Researcher: What surface does this minibinder cover on its target, the homeobox protein HD-11 from Nosema?

The target sequence is: MNDIVYEAALGLLKLFYSNNESQTKRNKLQTSVLHSMFDITNYPSSSTQIDLSILLKMQIKSVKIWFQNARQQRRKKMSFKREKETGPYEMVDVPIPLILEKIREINKQQ

The starting binder, 79 residues long, is: SEEDAEEEEERMLVRLTRIAIEKTRRFIERLPEEPSEEAKRKIRRALRHLRVLRRAYRGKNEELAEKLDENIEKLEAKL

In silico complex, binder last:
């Protein structure tokens, strides 16, 4: 019941998406979910980034920058084995049920 | 415990649904009398989602179901 309803609600919100949400201070839930998503993929698709912005109440720019910074941080830790990217890399769609699962897990731990 | 998590998920879903209803209402308000073909494609996409939501809330949250039905009727009238 819930996943299909979530997908429909998110589908409408994405269809009418505007970048006018106010900025708020990032909290522990937002940060924990973003780290969980980074473990799944370092390159979330535009659709996944919009889903995250809606579910976490973050501006899409903030989600994009967070992933950019996370990738930069990873590169610093791996600097001795850095390789140039050659060719296109694939952006990954994270299914909405998986995002919701991570949100539920983090809420239970608190 | 598991009931608390289920209640929180439902509250989030209701909240997202209310926002979606309001954004759809604003879209309807800004539609011209004769929508372009691009706008009509957007209307049809919105209707698919709205119908899923209306079905989900019938018998469970009649306030939301009625608001969804109103948006559906207004969008159908533009096609």
């Amino acid at each position: 019941m819930n996943d299909i309803v979530y997908e429909a609600a998110l589908g409408l919100l994405k269809l009418f998406y505007s970048n006018n949400e106010s900025q708020t201070k990032r909290n522990k839930l937002q940060t924990s979910v973003l780290h969980s998503m980074f473990d799944i993929t370092n390159y979330p698709s535009s659709s996944t980034q919009i889903d995250l912005s809606i579910l976490l109440k973050m501006q899409i720019k903030s989600v994009k920058i967070w992933f950019q910074n996370a990738r930069q941080q990873r590169r610093k830790k791996m600097s001795f084995k850095r390789e140039k990217e050659t060719g296109p890399y694939e952006m990954v769609d994270v299914p909405i049920p998986l995002i919701l699962e991570k949100i539920r897990e983090i809420n239970k731990q608190q | 415990s598991e009931e608390d998590a289920e209640e929180e998920e439902e509250r989030m879903l209701v909240r997202l649904t209310r926002i979606a209803i309001e954004k759809t209402r604003r879209f309807i308000e800004r539609l011209p009398e004769e929508p372009s073909e691009e706008a009509k494609r957007k209307i049809r996409r919105a209707l698919r989602h709205l119908r899923v939501l209306r079905r989900a809330y019938r018998g469970k949250n009649e306030e939301l179901a009625e608001k969804l039905d109103e948006n559906i009727e207004k969008l159908e009238a533009k096609l």

Modeller: It covers a mostly hydrophobic face of the target's first helix, from Val5 and Tyr6 past Ala8 to Leu12, Leu13 and Phe16, with Lys57 and Arg104 at the edges. Binder helices 1 and 2 lie against it. All structures and outcomes here are computed, not measured.

Researcher: What do E9D, M12S and K42Q do?

Modeller: The modelled interface is about as good as before, so the starting design stays. Binder Asp9 keeps the salt bridge to target Arg104 and adds a hydrogen bond to Tyr6. Meanwhile, binder Ser12 gives up most of methionine's contact with target Tyr6 and Leu55, and Gln42 only grazes target Leu15 and Phe16. Gains and losses may cancel.

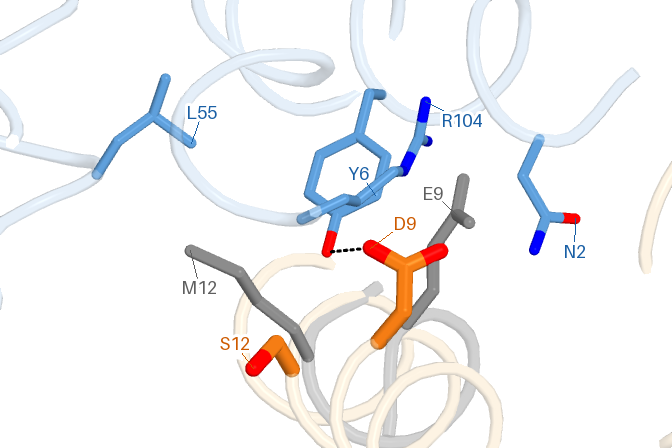
E9D and M12S near target Tyr6, Leu55 and Arg104, with old side chains gray, new ones orange and target residues blue. Only one of the repeated predictions is pictured each time, with dashes for its possible hydrogen bonds; a bond that most other predictions lack is treated as absent in the text.

Researcher: And F27L, R45G and L53Q?

Modeller: They are strongly disfavored by the calculation, which finds no reliable binding arrangement. The original side chains meet target Phe16, Leu15 and the Val5, Ala8 and Ala9 patch, respectively. A polar glutamine may suit that patch poorly, but no edit is isolated.

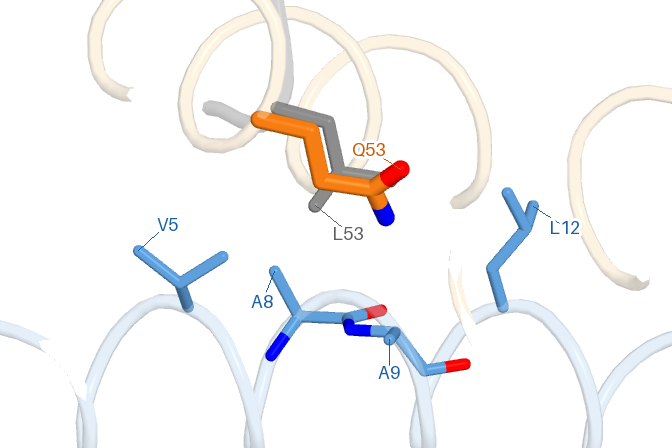
L53Q beside target Val5, Ala8, Ala9 and Leu12.

Researcher: What about E9Y, K42W and L53F?

Modeller: This variant is predicted to bind far more weakly and cannot be placed with confidence. Binder position 9 loses the charge that pairs with target Arg104, and the larger rings at binder positions 42 and 53 may crowd the target helix.

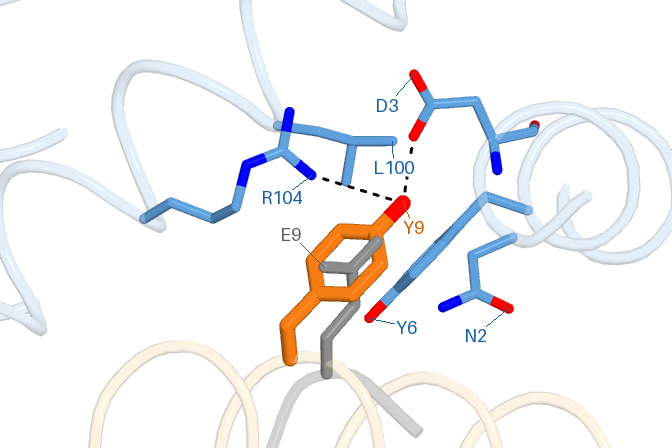
E9Y near target Asp3, Tyr6 and Arg104.

Researcher: How does A46M fare alone?

Modeller: The modelled interface deteriorates. Methionine on helix 2 reaches target Leu12, Leu15 and Phe16, which alanine only brushes. However, binder Thr24 and Lys42 lose target Phe16, and binder Leu53 loses target Val5, suggesting that the long side chain displaces its neighbors.

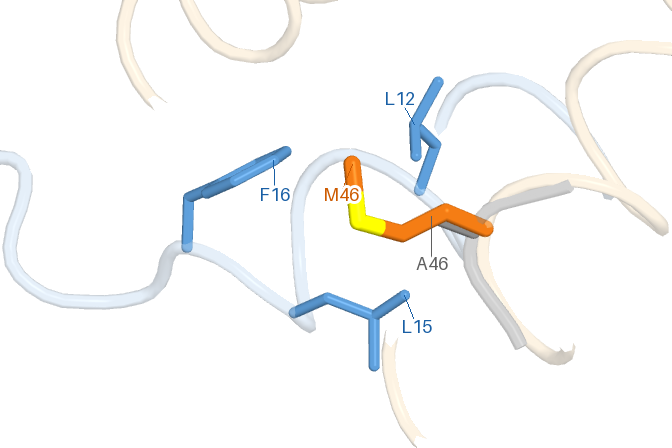
A46M facing target Leu12, Leu15 and Phe16.

Researcher: What follows from A20E, K23Q and A46G?

Modeller: The combination is computed to be very unfavorable, with no dependable placement. Binder Ala20 sits against target Leu12 and Leu13, where glutamate would probably bury a charge. Replacing binder Lys23, which lies on target Leu13 and Phe16, or putting flexible glycine into helix 2 could also contribute.

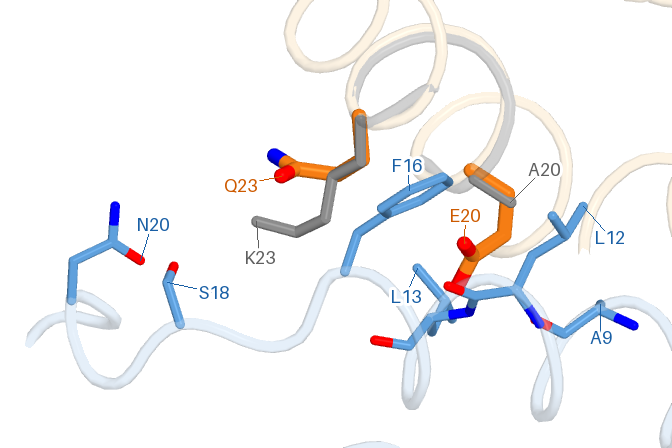
A20E and K23Q overlaid on the earlier pose, near target Leu12, Leu13 and Phe16.

Researcher: And E9D by itself?

Modeller: Predicted binding is essentially unchanged, so the edit is not kept. The shorter acid retains the bridge to target Arg104, no longer sits near the like charge of target Asp3, and adds hydrogen bonds to target Asn2 and Tyr6. These apparent gains bring no clear benefit.

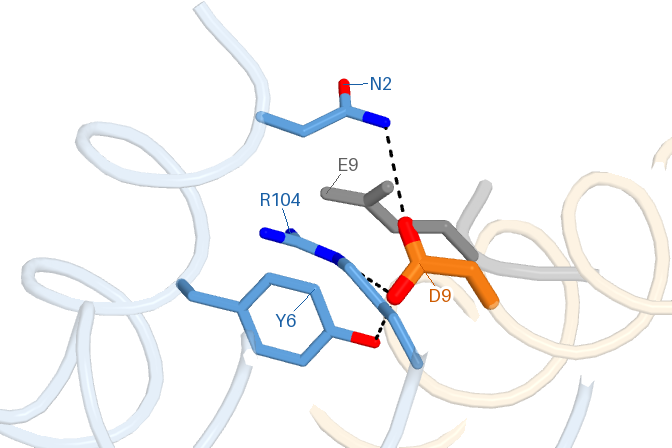
E9D among target Asn2, Tyr6 and Arg104.

Researcher: What happens with M12E, H49K and K60R?

Modeller: The calculation has no real preference, and the starting design stays. Binder Glu12 trades hydrophobic contact for a salt bridge with target Lys57. Binder Lys49 covers target Ala8, Gly11 and Leu12 as histidine does, while Arg60, in a binder loop, hardly reaches target Asn2.

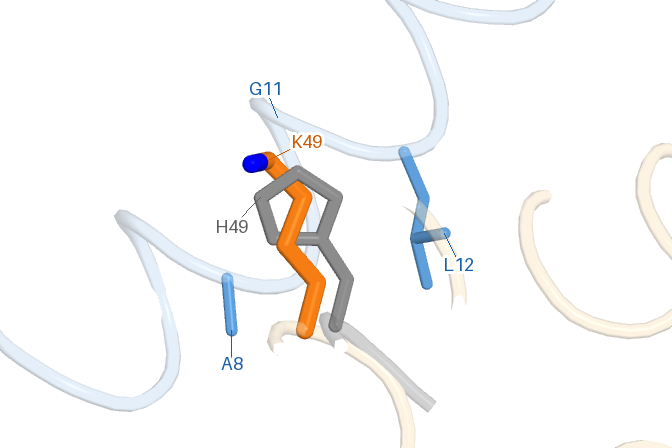
H49K over target Ala8, Gly11 and Leu12.

Researcher: How about T24W, Y57M and K60L?

Modeller: The modelled interaction gets much weaker, and the binder's position becomes uncertain. Binder Tyr57 and Lys60 have little target contact to lose, whereas Thr24 touches target Phe16. Tryptophan may be too bulky there, though this step cannot separate the edits.

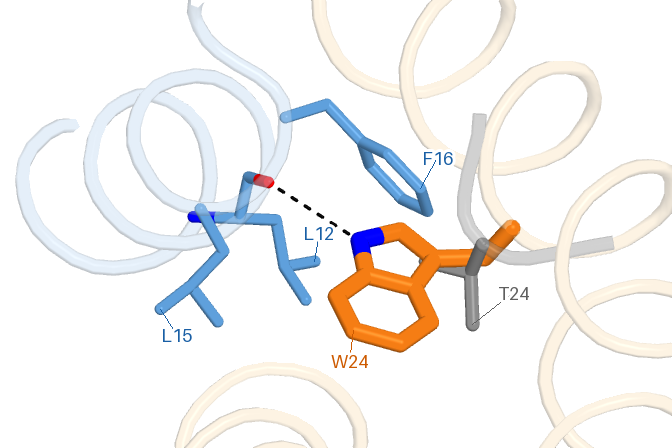
T24W beside target Leu12, Leu15 and Phe16.

Researcher: What do E8K, E9D and H49R give?

Modeller: The modelled interface improves, making this the best design so far. Binder Lys8 rests against target Asn107, which glutamate scarcely reaches. Binder Asp9 bonds to target Asn2, Tyr6 and Arg104, and binder Arg49 covers the same patch as histidine. Since E9D alone changes little, the gain probably involves the other edits or the combination.

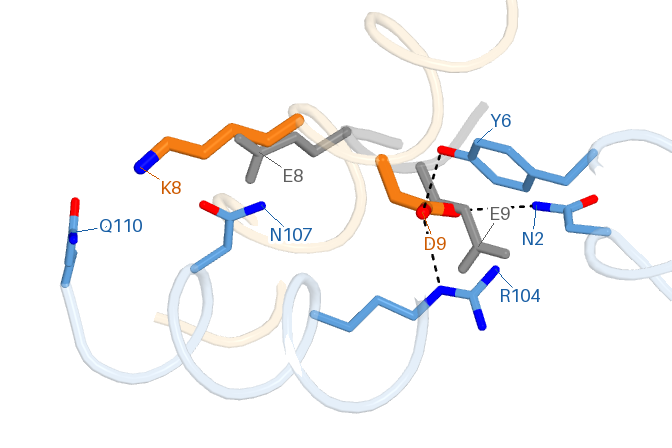
E9D and E8K near target Tyr6, Arg104 and Asn107.

Researcher: From there, what about K23R, F27W and L53D?

Modeller: Predicted binding is far weaker, with no trustworthy arrangement. Aspartate puts a charge where binder Leu53 meets target Val5, Ala8 and Ala9, which probably costs hydration without supplying a partner. The other edits enlarge side chains beside target Phe16 and may also matter.

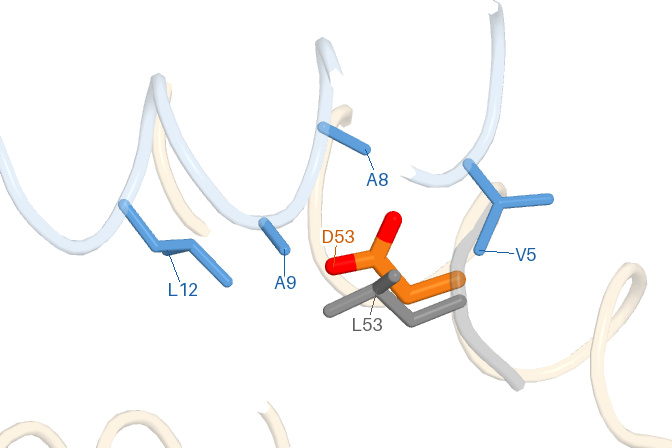
L53D overlaid on the earlier pose, by target Val5, Ala8 and Ala9.

Researcher: What does I19E do?

Modeller: It is strongly favored by the calculation and carried forward. Isoleucine on helix 1 lies against target Leu13, while glutamate only skims it, and binder Arg15 gains a hydrogen bond to the backbone of target Leu55. The acid might help position that arginine, a helical turn away, but the contacts do not fully explain so large a gain.

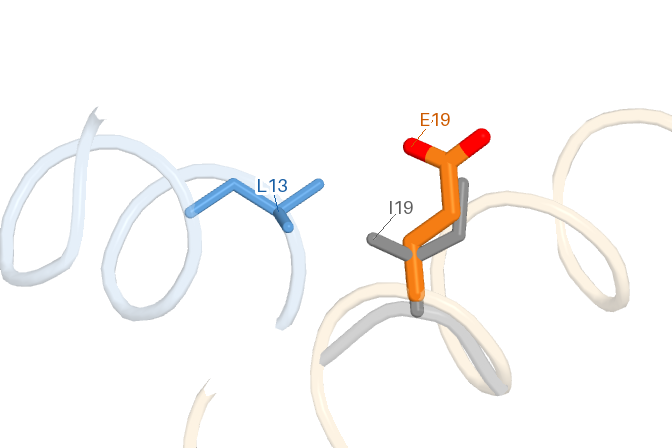
I19E next to target Leu13.

Researcher: And S1A, K23R and L53K?

Modeller: The modelled interface deteriorates sharply. Binder Arg23 hydrogen-bonds to the backbone of target Leu13 and Phe16, replacing lysine's bond to Ser18, and binder Ala1 loses only marginal contacts. Binder Lys53 keeps leucine's neighbors and bonds to the backbone of target Val5. The contacts alone do not explain the loss, though burying that lysine's charge might.

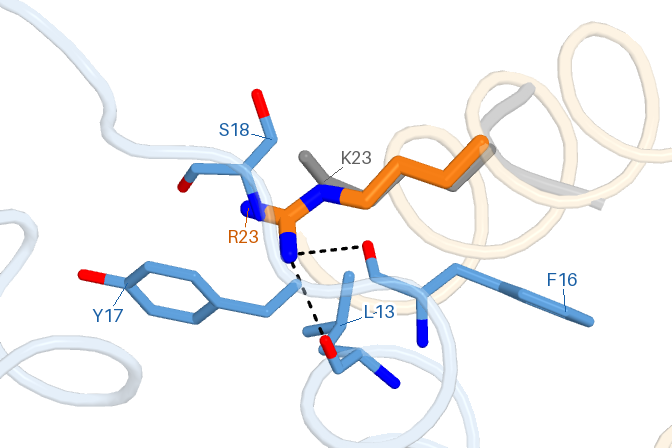
K23R near target Leu13, Phe16 and Ser18.

Researcher: How do M12L, A46V and Y57L fare?

Modeller: This variant is predicted to bind more tightly and becomes the best design so far. Binder Leu12 keeps target Tyr6 and exchanges Ile103 for Leu55. Binder Val46 adds target Leu12 to alanine's contact with Phe16, while binder Leu57 makes no lasting contact. Binder Arg15 and Lys23 gain hydrogen bonds to the backbone of target Ile54 and Phe16, respectively. Valine may fill space that methionine overfills, but its share is unknown.

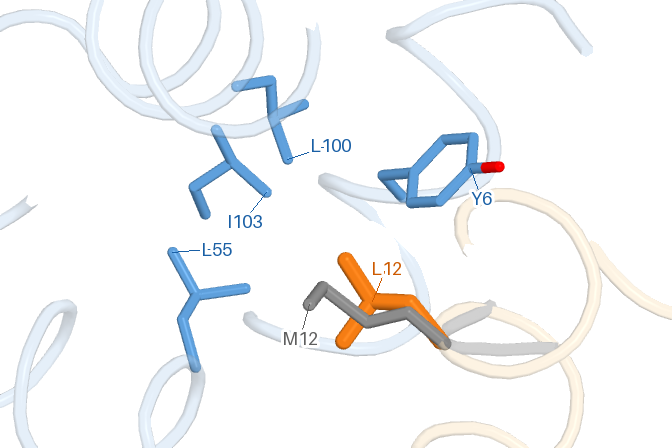
M12L among target Tyr6, Leu55, Leu100 and Ile103.

Researcher: What comes of A5Q, D9F and E19S?

Modeller: They are computed to be highly unfavorable. Binder Gln5 adds hydrogen bonds to target Arg104 and Asn107, and binder Phe9 reaches target Met1, Leu100 and Ile103, but the salt bridge to Arg104 disappears. Binder Ser19 withdraws from target Leu13, and binder Lys23 loses its hydrogen bonds. Removing both acids plausibly outweighs the new contacts.

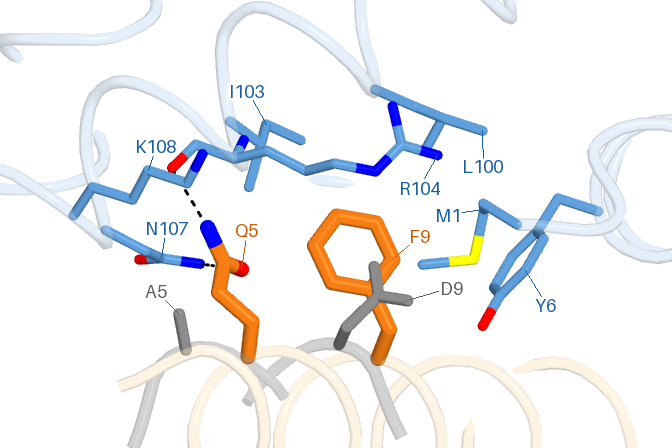
D9F and A5Q near target Tyr6, Arg104 and Asn107.

Researcher: What about S1K, A20Y and K23I?

Modeller: The modelled interaction gets far weaker, leaving no convincing placement. Tyrosine probably cannot fit where binder Ala20 meets target Leu12 and Leu13, and isoleucine cannot reproduce the hydrogen bonds from binder Lys23 to target Phe16 and Ser18. Binder Ser1 has little contact to lose.

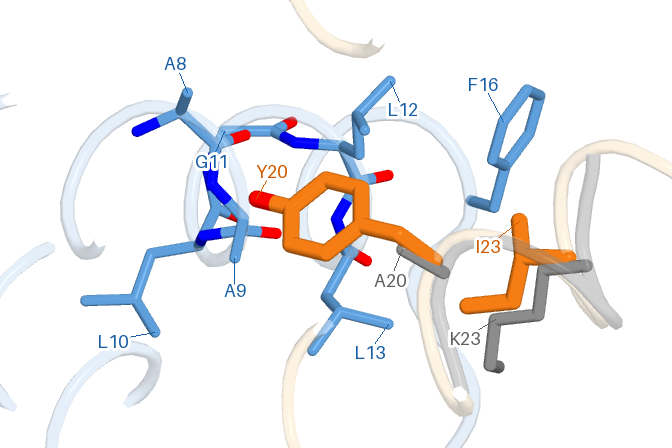
A20Y and K23I overlaid on the earlier pose, by target Leu12, Leu13 and Phe16.

Researcher: And E19I, V46A and R49H?

Modeller: Restoring these starting residues is disfavored by the calculation. Binder Ala46 loses target Leu12, and binder His49 loses target Leu15. Binder Ile19 still meets target Leu13, but the bonds from binder Arg15 to the target backbone vanish, consistent with a supporting role for glutamate.

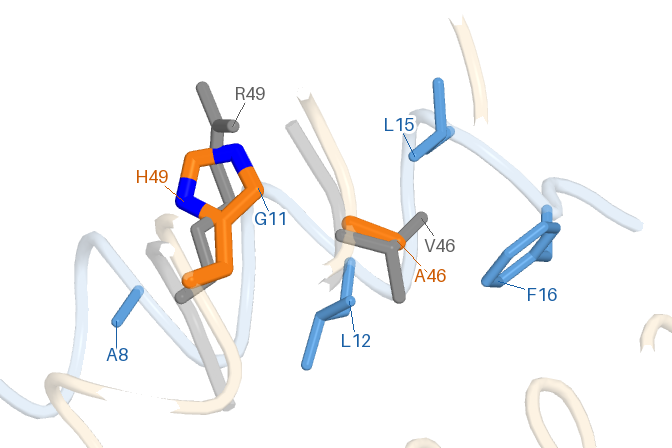
R49H and V46A facing target Leu12, Leu15 and Phe16.

Researcher: What do E10L, L13I and F27Q change?

Modeller: Predicted binding stays about level, so none is kept. Binder Leu10 remains peripheral, and Ile13 retains target Met1, Val5 and Tyr6. Binder Gln27 still touches target Phe16, suggesting that the binder needs no aromatic ring there.

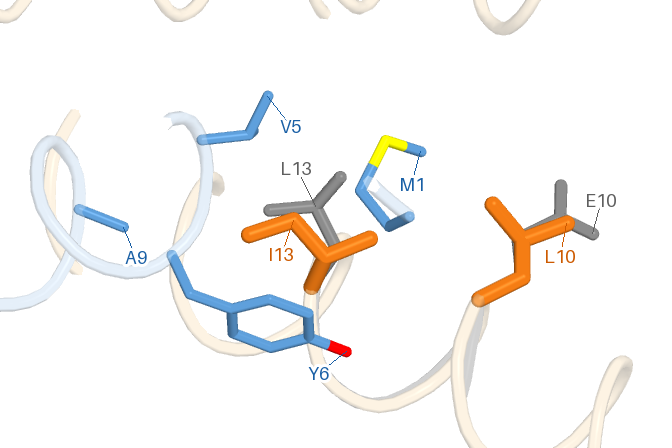
L13I and E10L near target Met1, Val5 and Tyr6.

Researcher: How about R15S, T24I and R49N?

Modeller: The modelled interface holds steady, and the best design so far stays. Binder Ser15 replaces arginine's bonds to the target backbone with a hydrogen bond to target Lys57. Binder Ile24 gains contact with target Leu12 and Phe16, perhaps offsetting the loss of target Gly11 and Leu15 by binder Asn49.

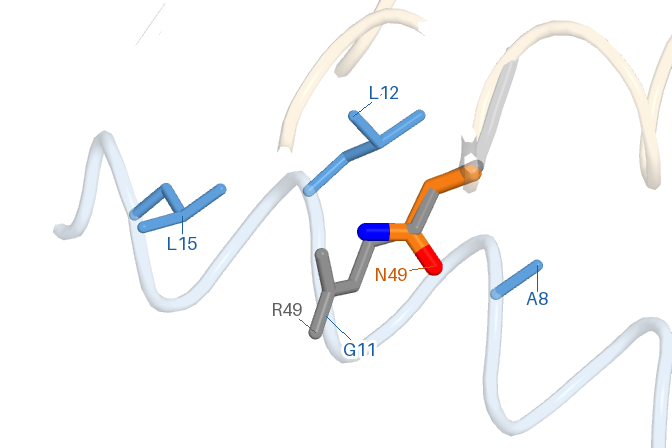
R49N over target Ala8, Gly11, Leu12 and Leu15.

Researcher: And R15M alone?

Modeller: It is predicted to bind more weakly. Methionine still touches target Lys57 but cannot donate hydrogen bonds to the backbone of target Ile54 and Leu55. A new salt bridge from binder Glu19 to target Lys57 apparently does not compensate.

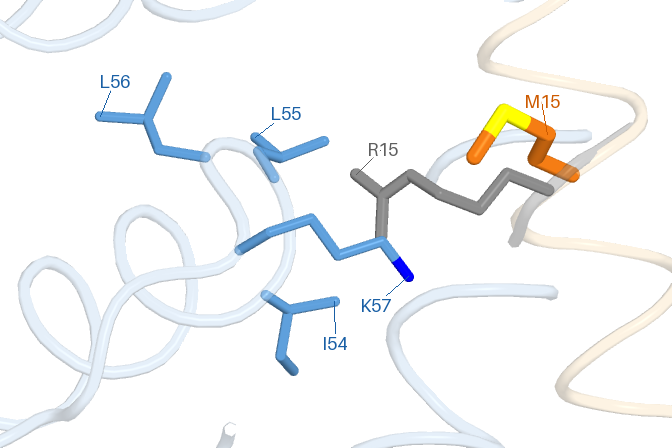
R15M beside target Ile54, Leu55 and Lys57.

Researcher: Which design comes out best overall?

Modeller: The one carrying E8K, E9D, M12L, I19E, A46V, H49R and Y57L. Its interface is modelled with confidence, and it is predicted to bind far more tightly than the start.

Its sequence is: SEEDAEEKDERLLVRLTREAIEKTRRFIERLPEEPSEEAKRKIRRVLRRLRVLRRALRGKNEELAEKLDENIEKLEAKL

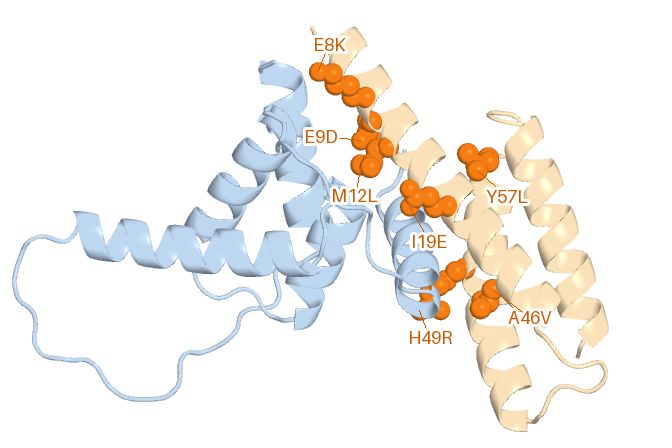
The final complex, with the target pale blue, the binder pale orange and side chains that differ from the start as orange spheres.

Researcher: So what does this target want from a binder?

Modeller: The predictions favor a closely fitted nonpolar center: binder Ala20 against target Leu12 and Leu13, binder Val46 against target Leu12 and Phe16, and binder Leu53 over target Val5, Ala8 and Ala9. Aliphatic side chains at binder positions 12 and 13 cover target Tyr6, and binder Arg49 stretches from target Ala8 to Leu15.

Around that center, they favor polar residues: an acid at binder position 9 for target Arg104, a hydrogen-bonding side chain at 15 for the target's Ile54 to Lys57 stretch, and lysine at 23 for target Phe16 and Ser18. Glutamate at binder position 19 gives the only gain isolated to one edit.

They disfavor methionine at binder positions 15 and 46. Every step that enlarges binder Ala20, replaces Leu53 or Lys23, or makes position 9 aromatic is also strongly disfavored, although those edits always come with others. Extra contacts alone are a poor guide, since they can accompany the loss of existing ones.